# Designing a minibinder for a MoaD/ThiS family protein

How can a helical protein cover exposed strands and loops, where greasy side chains lie among charges and backbone groups that give up water only at a cost? That is the problem posed by this MoaD/ThiS family protein from a Desulfurococcaceae archaeon. All structures and binding outcomes here are computed, not measured.

Target: MVRVIYAGALRELAGVAEDVLRLPGGEVGLGELLRRLVVLRPGLALAERVSPMIWVFVNGRQVLPTDSVRVRDGDTVLLMPPLYEGG

Starting 92-residue binder: SRAILAARRKGRNVFAEADLTGLSRAERRARLLEAQREFTQELAEVVLASDEDEDVADLETFFEYFGSSSPRMQAQFREWVLDLIRYFKLLR

This is the structural model for those sequences.
């Protein structure tokens, strides 16, 4: 099981504060995980319109959404928009 | 707690010391994102290394916002830091 936490405006876009997902095979690529989240929570497809960048943390380590990173059972993922100076 | 106070001091210095003079809007945004990334890394180190259990409510005095005059930005910064602390505490 992997826990995914939505921070800031992403909570409203997802409609929930977190999700818990099963990983058949015990792990999944970050890109595939993110695609599954958009299928589960379609509002997340709008994330780029509210923030030009979304930060991803995998078990405490900050990564880019495009990194070749594996997410494993027991990991906690955070999706978080950074702060902006307005505009 | 000493850990949270140290993280507050570091975050204050990172944001306050950013030199934004003469930068384009895009360059200012990039510099601010870099400062936020540095603050986030330091906050994670402090929280994950701490074996103290701190109430999130006790941390609200931590959030004197660094140099911003905007109440909206101060509120956004507070929520942003609280979300990070809650996340890192789950990992301890």
């Amino acid at each position: 099981m992997v826990r995914v936490i939505y921070a800031g405006a992403l909570r409203e876009l997802a409609g929930v504060a977190e999700d818990v997902l099963r990983l058949p095979g015990g792990e999944v690529g970050l890109g595939e995980l993110l695609r599954r989240l958009v299928v589960l929570r379609p509002g997340l497809a709008l994330a780029e319109r509210v923030s030009p960048m979304i930060w991803v943390f995998v078990n405490g380590r900050q990564v880019l959404p495009t990194d070749s990173v594996r997410v494993r059972d027991g990991d906690t993922v955070l999706l978080m928009p950074p702060l902006y100076e307005g505009g | 707690s000493r850990a949270i106070l140290a993280a507050r001091r570091k975050g204050r210095n990172v944001f306050a010391e950013a030199d934004l003079t003469g930068l384009s809007r895009a360059e200012r945004r990039a510099r601010l994102l870099e400062a936020q990334r540095e603050f986030t890394q330091e906050l994670a180190e402090v929280v994950l290394a701490s074996d103290e259990d701190e109430d999130v409510a006790d941390l609200e005095t931590f959030f004197e916002y660094f140099g911003s005059s905007s109440p909206r930005m101060q509120a956004q910064f507070r929520e942003w830091v609280l979300d990070l602390i809650r996340y890192f505490k789950l990992l301890r």

Each candidate is made from, and compared with, the best design so far, called the parent. Mutations are always in the binder.

## Helices 1, 2 and 4 and the binder's loops

What follows from Glu17Ile/Ala44Lys, in helices 1 and 2? The pair is predicted to be advantageous and becomes the parent. Unlike alanine, Lys44 reaches target Gly60 and hydrogen-bonds to its backbone, while position 17 makes no steady contact before or after. The new bond may explain the gain, though neither mutation is tested alone.

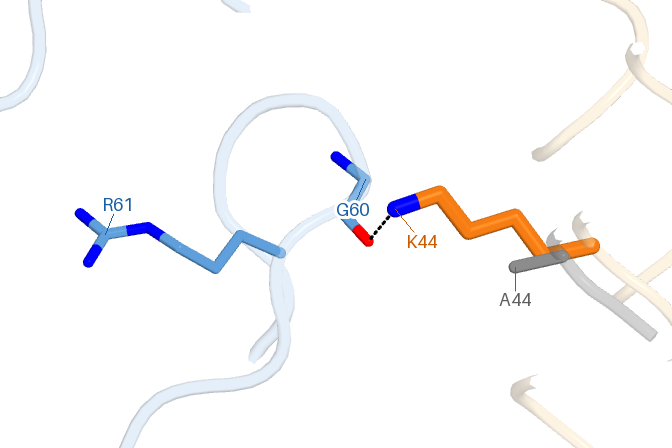
Ala44Lys near target Gly60 and Arg61, with the old side chain gray, the new one orange and target residues blue. Here and below, any dashes link polar atoms that lie close in one sampled model; some don't hold up in repeat predictions, and the text doesn't count them.

How does Asn13Asp/Leu20Ala/Phe39Leu fare? It is expected to be a stronger binder and is carried forward. None of these positions holds steady contact with the target, so the effect is probably indirect. Elsewhere, binder Arg29 gains a salt bridge to target Glu85, and binder Leu32 and Leu33 meet target Tyr84 and Trp55, respectively.

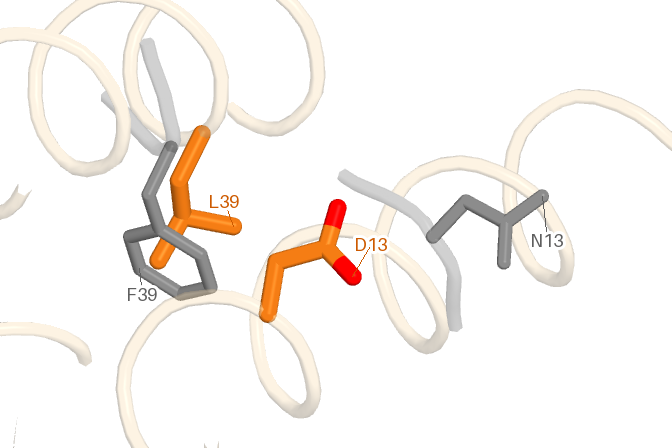
Asn13Asp and Phe39Leu, with the old binder laid onto the new pose and no target residue close enough to draw.

What about Phe15Leu/Arg28Lys/Phe66Ala? This set is predicted to improve binding, making it the new parent. Lys28 in helix 2 rests against target Glu85, which arginine did not steadily reach, and its positive charge suits that acidic neighbor. Positions 15 and 66 stay off the interface, but may share the credit.

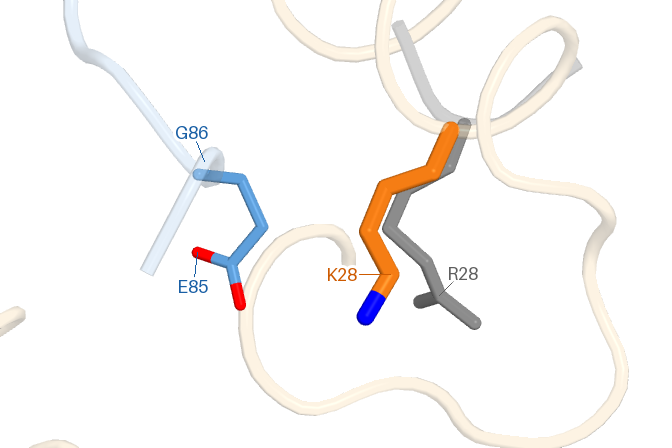
Arg28Lys beside target Glu85 and Gly86.

What happens in helix 4 with Trp80Ile/Tyr87Thr/Leu91Ser? It is predicted to be severely damaging, so the parent stays. In the parent, Trp80 covers target Trp55 and Met80, Tyr87 lies across target Phe57 and Leu78, and Leu91 meets target Asn59. The smaller replacements yield no reliable bound structure, plausibly because too much buried surface disappears.

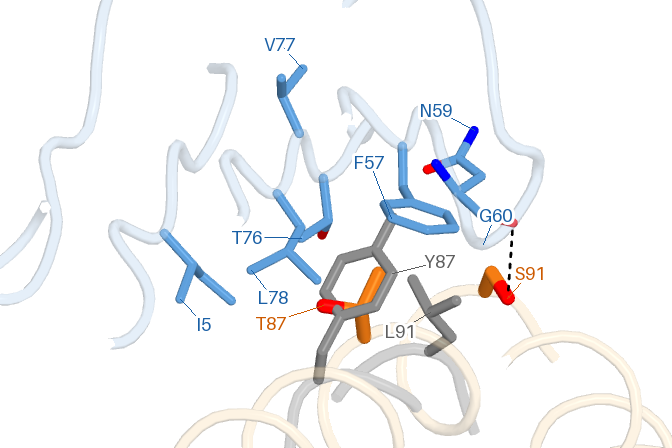
Tyr87Thr and Leu91Ser with target Phe57, Asn59, Gly60, Thr76 and Leu78.

## The start of helix 2

What does Arg25Tyr/Lys28Gln do? It is predicted to impair binding and is dropped. Tyr25 loses arginine's marginal contact with target Glu85, and Gln28 only grazes that residue. Removing positive charge near the glutamate is a likely cost, and binder Glu79 also loses its salt bridge to target Arg11.

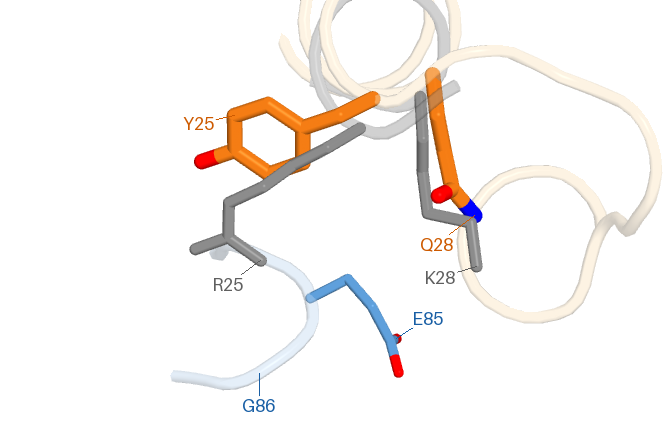
Arg25Tyr and Lys28Gln near target Glu85 and Gly86.

Where does Ala18Arg/Arg25Ser/Leu33Trp lead? To a candidate expected to be a weaker binder, which is set aside. Trp33 meets the same target residues as leucine, Met53, Trp55 and Pro82. Arg18 brushes target Tyr84 and Ser25 loses touch with target Glu85, but these small shifts give no clear explanation.

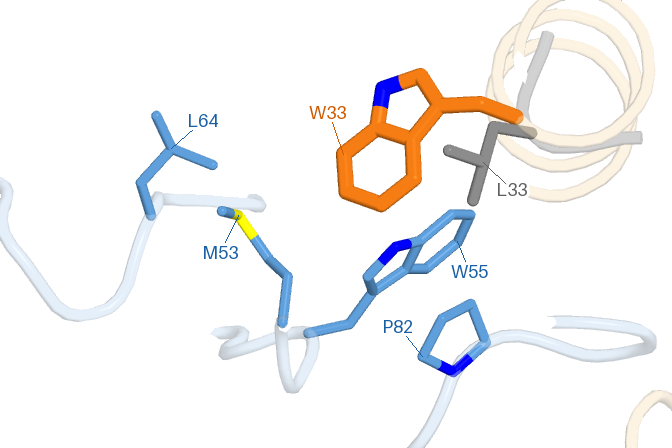
Leu33Trp among target Met53, Trp55 and Pro82.

And Ala18His/Leu33Tyr/Leu84Trp? The combination is predicted to be damaging and is not kept. His18 reaches target Glu85, Tyr33 trades target Trp55 for Tyr84, and Trp84 adds target Trp55 and Leu78. Binder Trp80, however, loses target Trp55, suggesting that the added bulk disturbs existing packing.

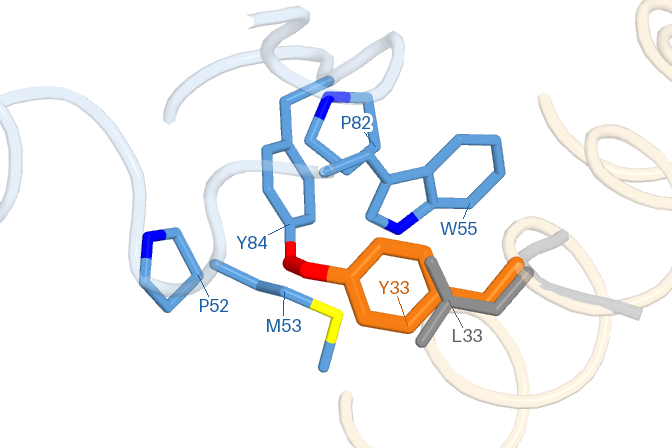
Leu33Tyr with target Met53, Trp55, Pro82 and Tyr84.

## The face around target Trp55, Phe57 and Gly60

How does Arg25Lys/Tyr87His/Phe88Trp compare? It is expected to be a much weaker binder, leaving the parent in place. Tyr87 hydrogen-bonds to the backbone of target Asn59, Gly60 and Thr76, whereas the shorter histidine keeps only the Gly60 bond and loses target Phe57. Trp88's closer contact with Gly60 apparently cannot compensate, and Lys25 remains peripheral.

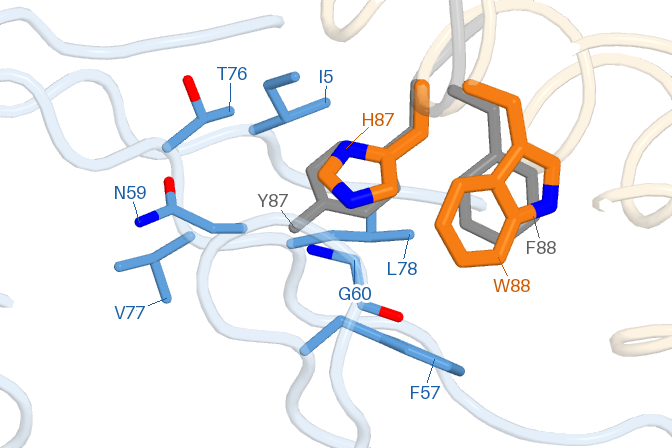
Tyr87His and Phe88Trp near target Phe57, Asn59, Gly60 and Thr76.

What is the effect of Val14Ile/Gln36Leu/Lys44Tyr? It is predicted to impair binding sharply and is discarded. Leu36 still touches target Trp55 and Leu83, but cannot make glutamine's hydrogen bond to the Leu83 backbone. Tyr44 forfeits the bond to target Gly60, and Ile14 loses a faint contact with target Leu83. The missing polar anchors probably matter most.

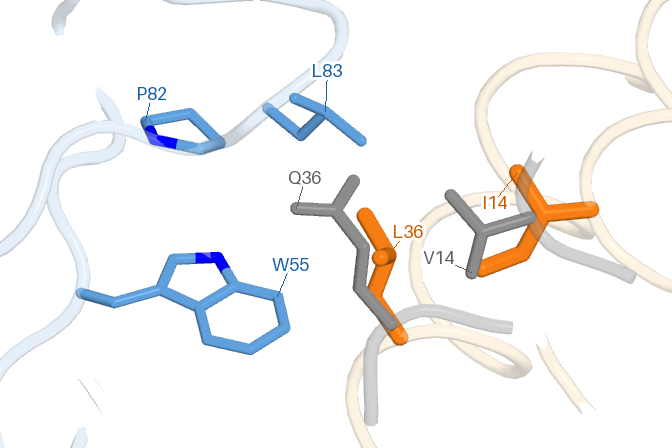
Gln36Leu and Val14Ile with target Trp55, Pro82 and Leu83.

What comes of Arg37Tyr/Lys44Gly/Leu91Tyr? This candidate is predicted to be heavily damaging and goes no further. Tyr91 gains a hydrogen bond to the backbone of target Thr76, but Tyr37 leaves target Trp55 for Gln62, and Gly44 loses target Gly60. Glycine may also destabilize helix 2.

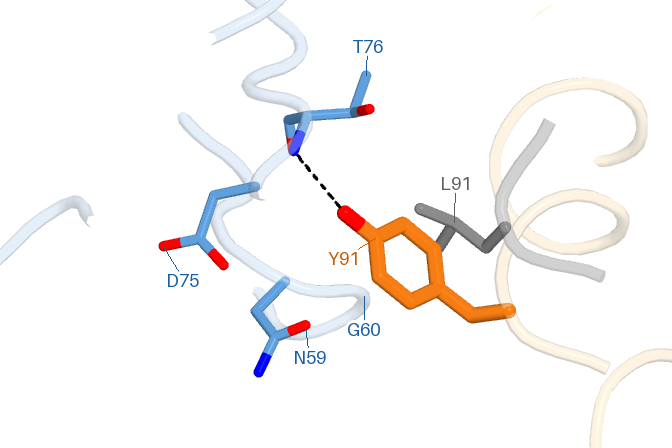
Leu91Tyr near target Asn59, Gly60 and Thr76.

How does binding respond to Ile17Glu/Lys28Arg/Arg37Gln? A weaker binder is expected, and the parent remains. Glu17 stays off the interface, while Arg28 only skims target Glu85 despite keeping the charge. Gln37 still meets target Trp55, but lacks the cation that could favor an aromatic ring. Binder Leu33 also loses that tryptophan.

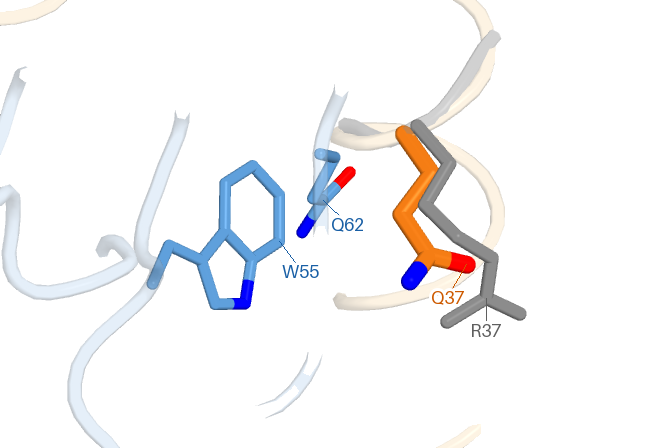
Arg37Gln beside target Trp55 and Gln62.

What does Val14Ala/Gln76Met/Leu84Gln bring? It is predicted to be strongly damaging and is abandoned. Met76 settles against target Leu83 as Ala14 withdraws from it. Gln84 keeps target Met80 but loses Phe57, and its polar amide probably suits this greasy patch poorly.

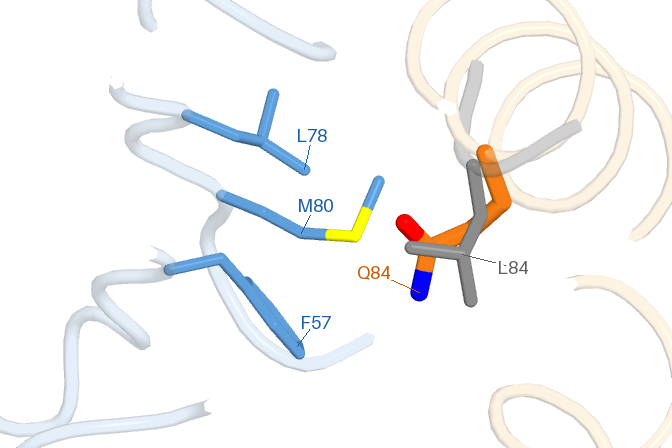
Leu84Gln among target Phe57, Leu78 and Met80.

How about Arg37Tyr/Leu84Ile/Leu91Val? The trio is predicted to impair binding and is not adopted. Tyr37 again exchanges target Trp55 for Gln62, a possible cause. Ile84 preserves leucine's partners and Val91 adds target Thr76, although both are beta-branched and less suited to a helix.

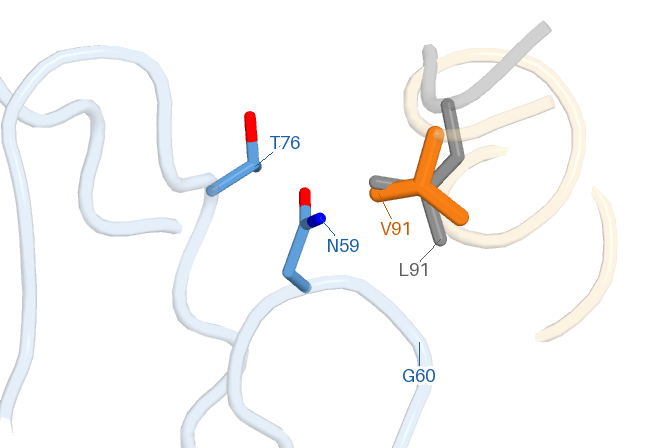
Leu91Val near target Asn59, Gly60 and Thr76.

## Along helix 4

What results from Phe77Tyr/Asp83Leu? The pair is predicted to be damaging, so the parent is retained. Tyr77 keeps contact with target Leu83. The binder's new Leu83 touches target Ala7 and Met80, but sacrifices aspartate's salt bridge to target Arg11 and its hydrogen bond to the Gly8 backbone. Binder Glu79 loses Arg11 too, so this spot appears to prefer an acid.

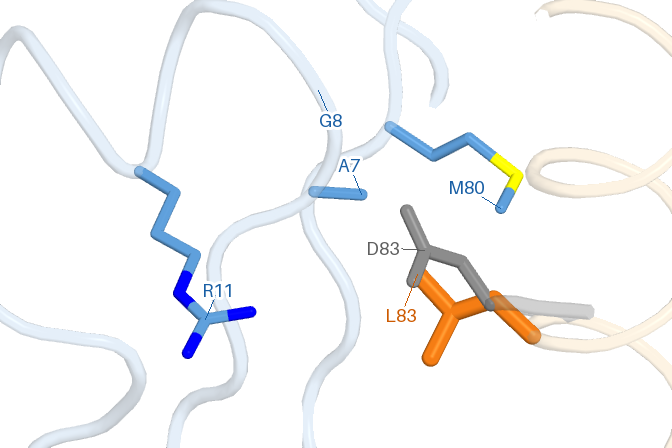
Asp83Leu with target Ala7, Gly8, Arg11 and Met80.

Where does Met73Leu/Trp80Phe/Leu91Phe stand? It is predicted to be tolerated, about level with the parent, which it does not replace. Phe80 loses tryptophan's hydrogen bond to the target Pro81 backbone, yet still covers target Trp55 and Met80 and adds Pro82. Leu73 firms up contact with target Leu83 and Phe91 adds target Gly60, perhaps offsetting the loss.

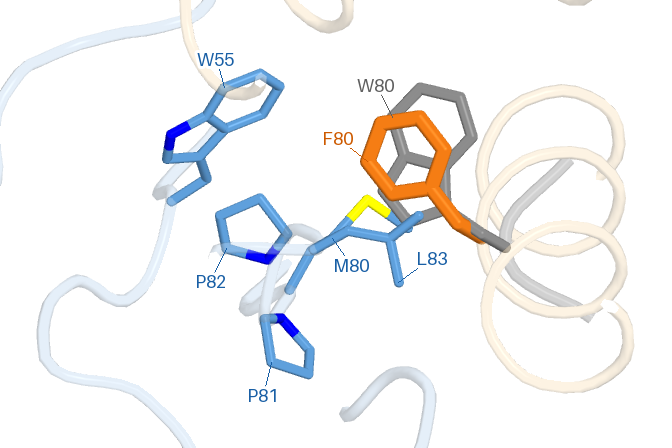
Trp80Phe among target Trp55, Met80, Pro81 and Pro82.

What follows from Lys44Ala/Phe77Met/Trp80Glu? A far weaker binder is expected, and it is passed over. Ala44 gives up the bond to target Gly60, and Met77 scarcely reaches target Leu83. Glu80 loses target Trp55 and puts a charge against target Met80, which is probably costly.

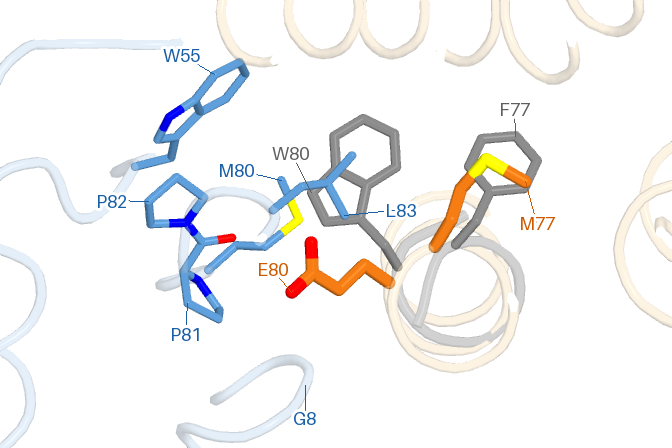
Trp80Glu and Phe77Met near target Trp55, Met80 and Leu83.

What does Arg86Lys/Tyr87Trp do? It is predicted to impair binding greatly and is not carried forward. Lys86 loses a marginal contact with target Glu18. Trp87 touches target Ile5 and Leu78 but loses Phe57 and all of tyrosine's backbone hydrogen bonds, suggesting that an aromatic ring alone is insufficient here.

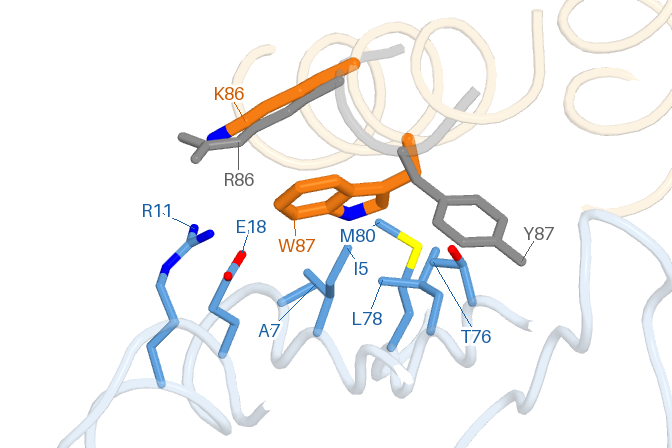
Arg86Lys and Tyr87Trp with target Ile5, Glu18, Thr76 and Leu78.

## The whole interface

The best design carries Asn13Asp/Phe15Leu/Glu17Ile/Leu20Ala/Arg28Lys/Phe39Leu/Ala44Lys/Phe66Ala. It is expected to be a much stronger binder than the start, with a confidently modelled interface.

Final binder: SRAILAARRKGRDVLAIADATGLSRAEKRARLLEAQRELTQELKEVVLASDEDEDVADLETFFEYAGSSSPRMQAQFREWVLDLIRYFKLLR

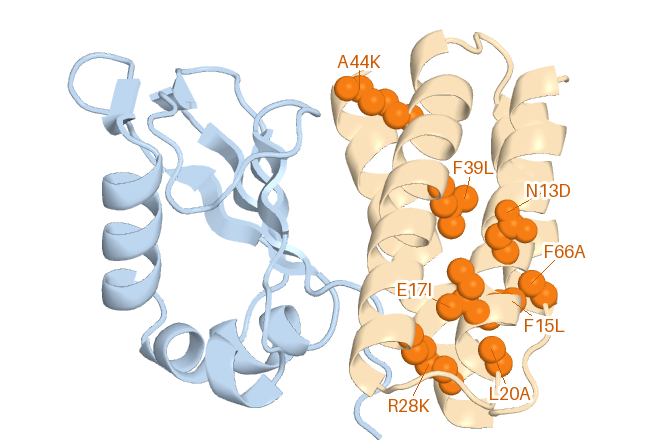
The final complex, with the target pale blue, the binder pale orange and side chains that differ from the start as orange spheres.

Because mutations come in groups, each position's role is an inference. The predictions favor a hydrophobic center: binder Leu33 against target Met53, Trp55 and Pro82, Phe77 against target Leu83, an aromatic at binder position 80 over target Trp55 and Met80, and binder Leu84 against target Phe57 and Met80.

Around it, they favor binder Tyr87, Gln36 and Lys44 for hydrogen bonds to the target backbone, binder Glu79 and Asp83 for target Arg11, binder Arg37 against target Trp55, and binder Lys28 beside target Glu85. They argue against replacing Tyr87, enlarging Leu33, putting polar side chains in the center, or trading polar anchors for extra hydrophobic contact.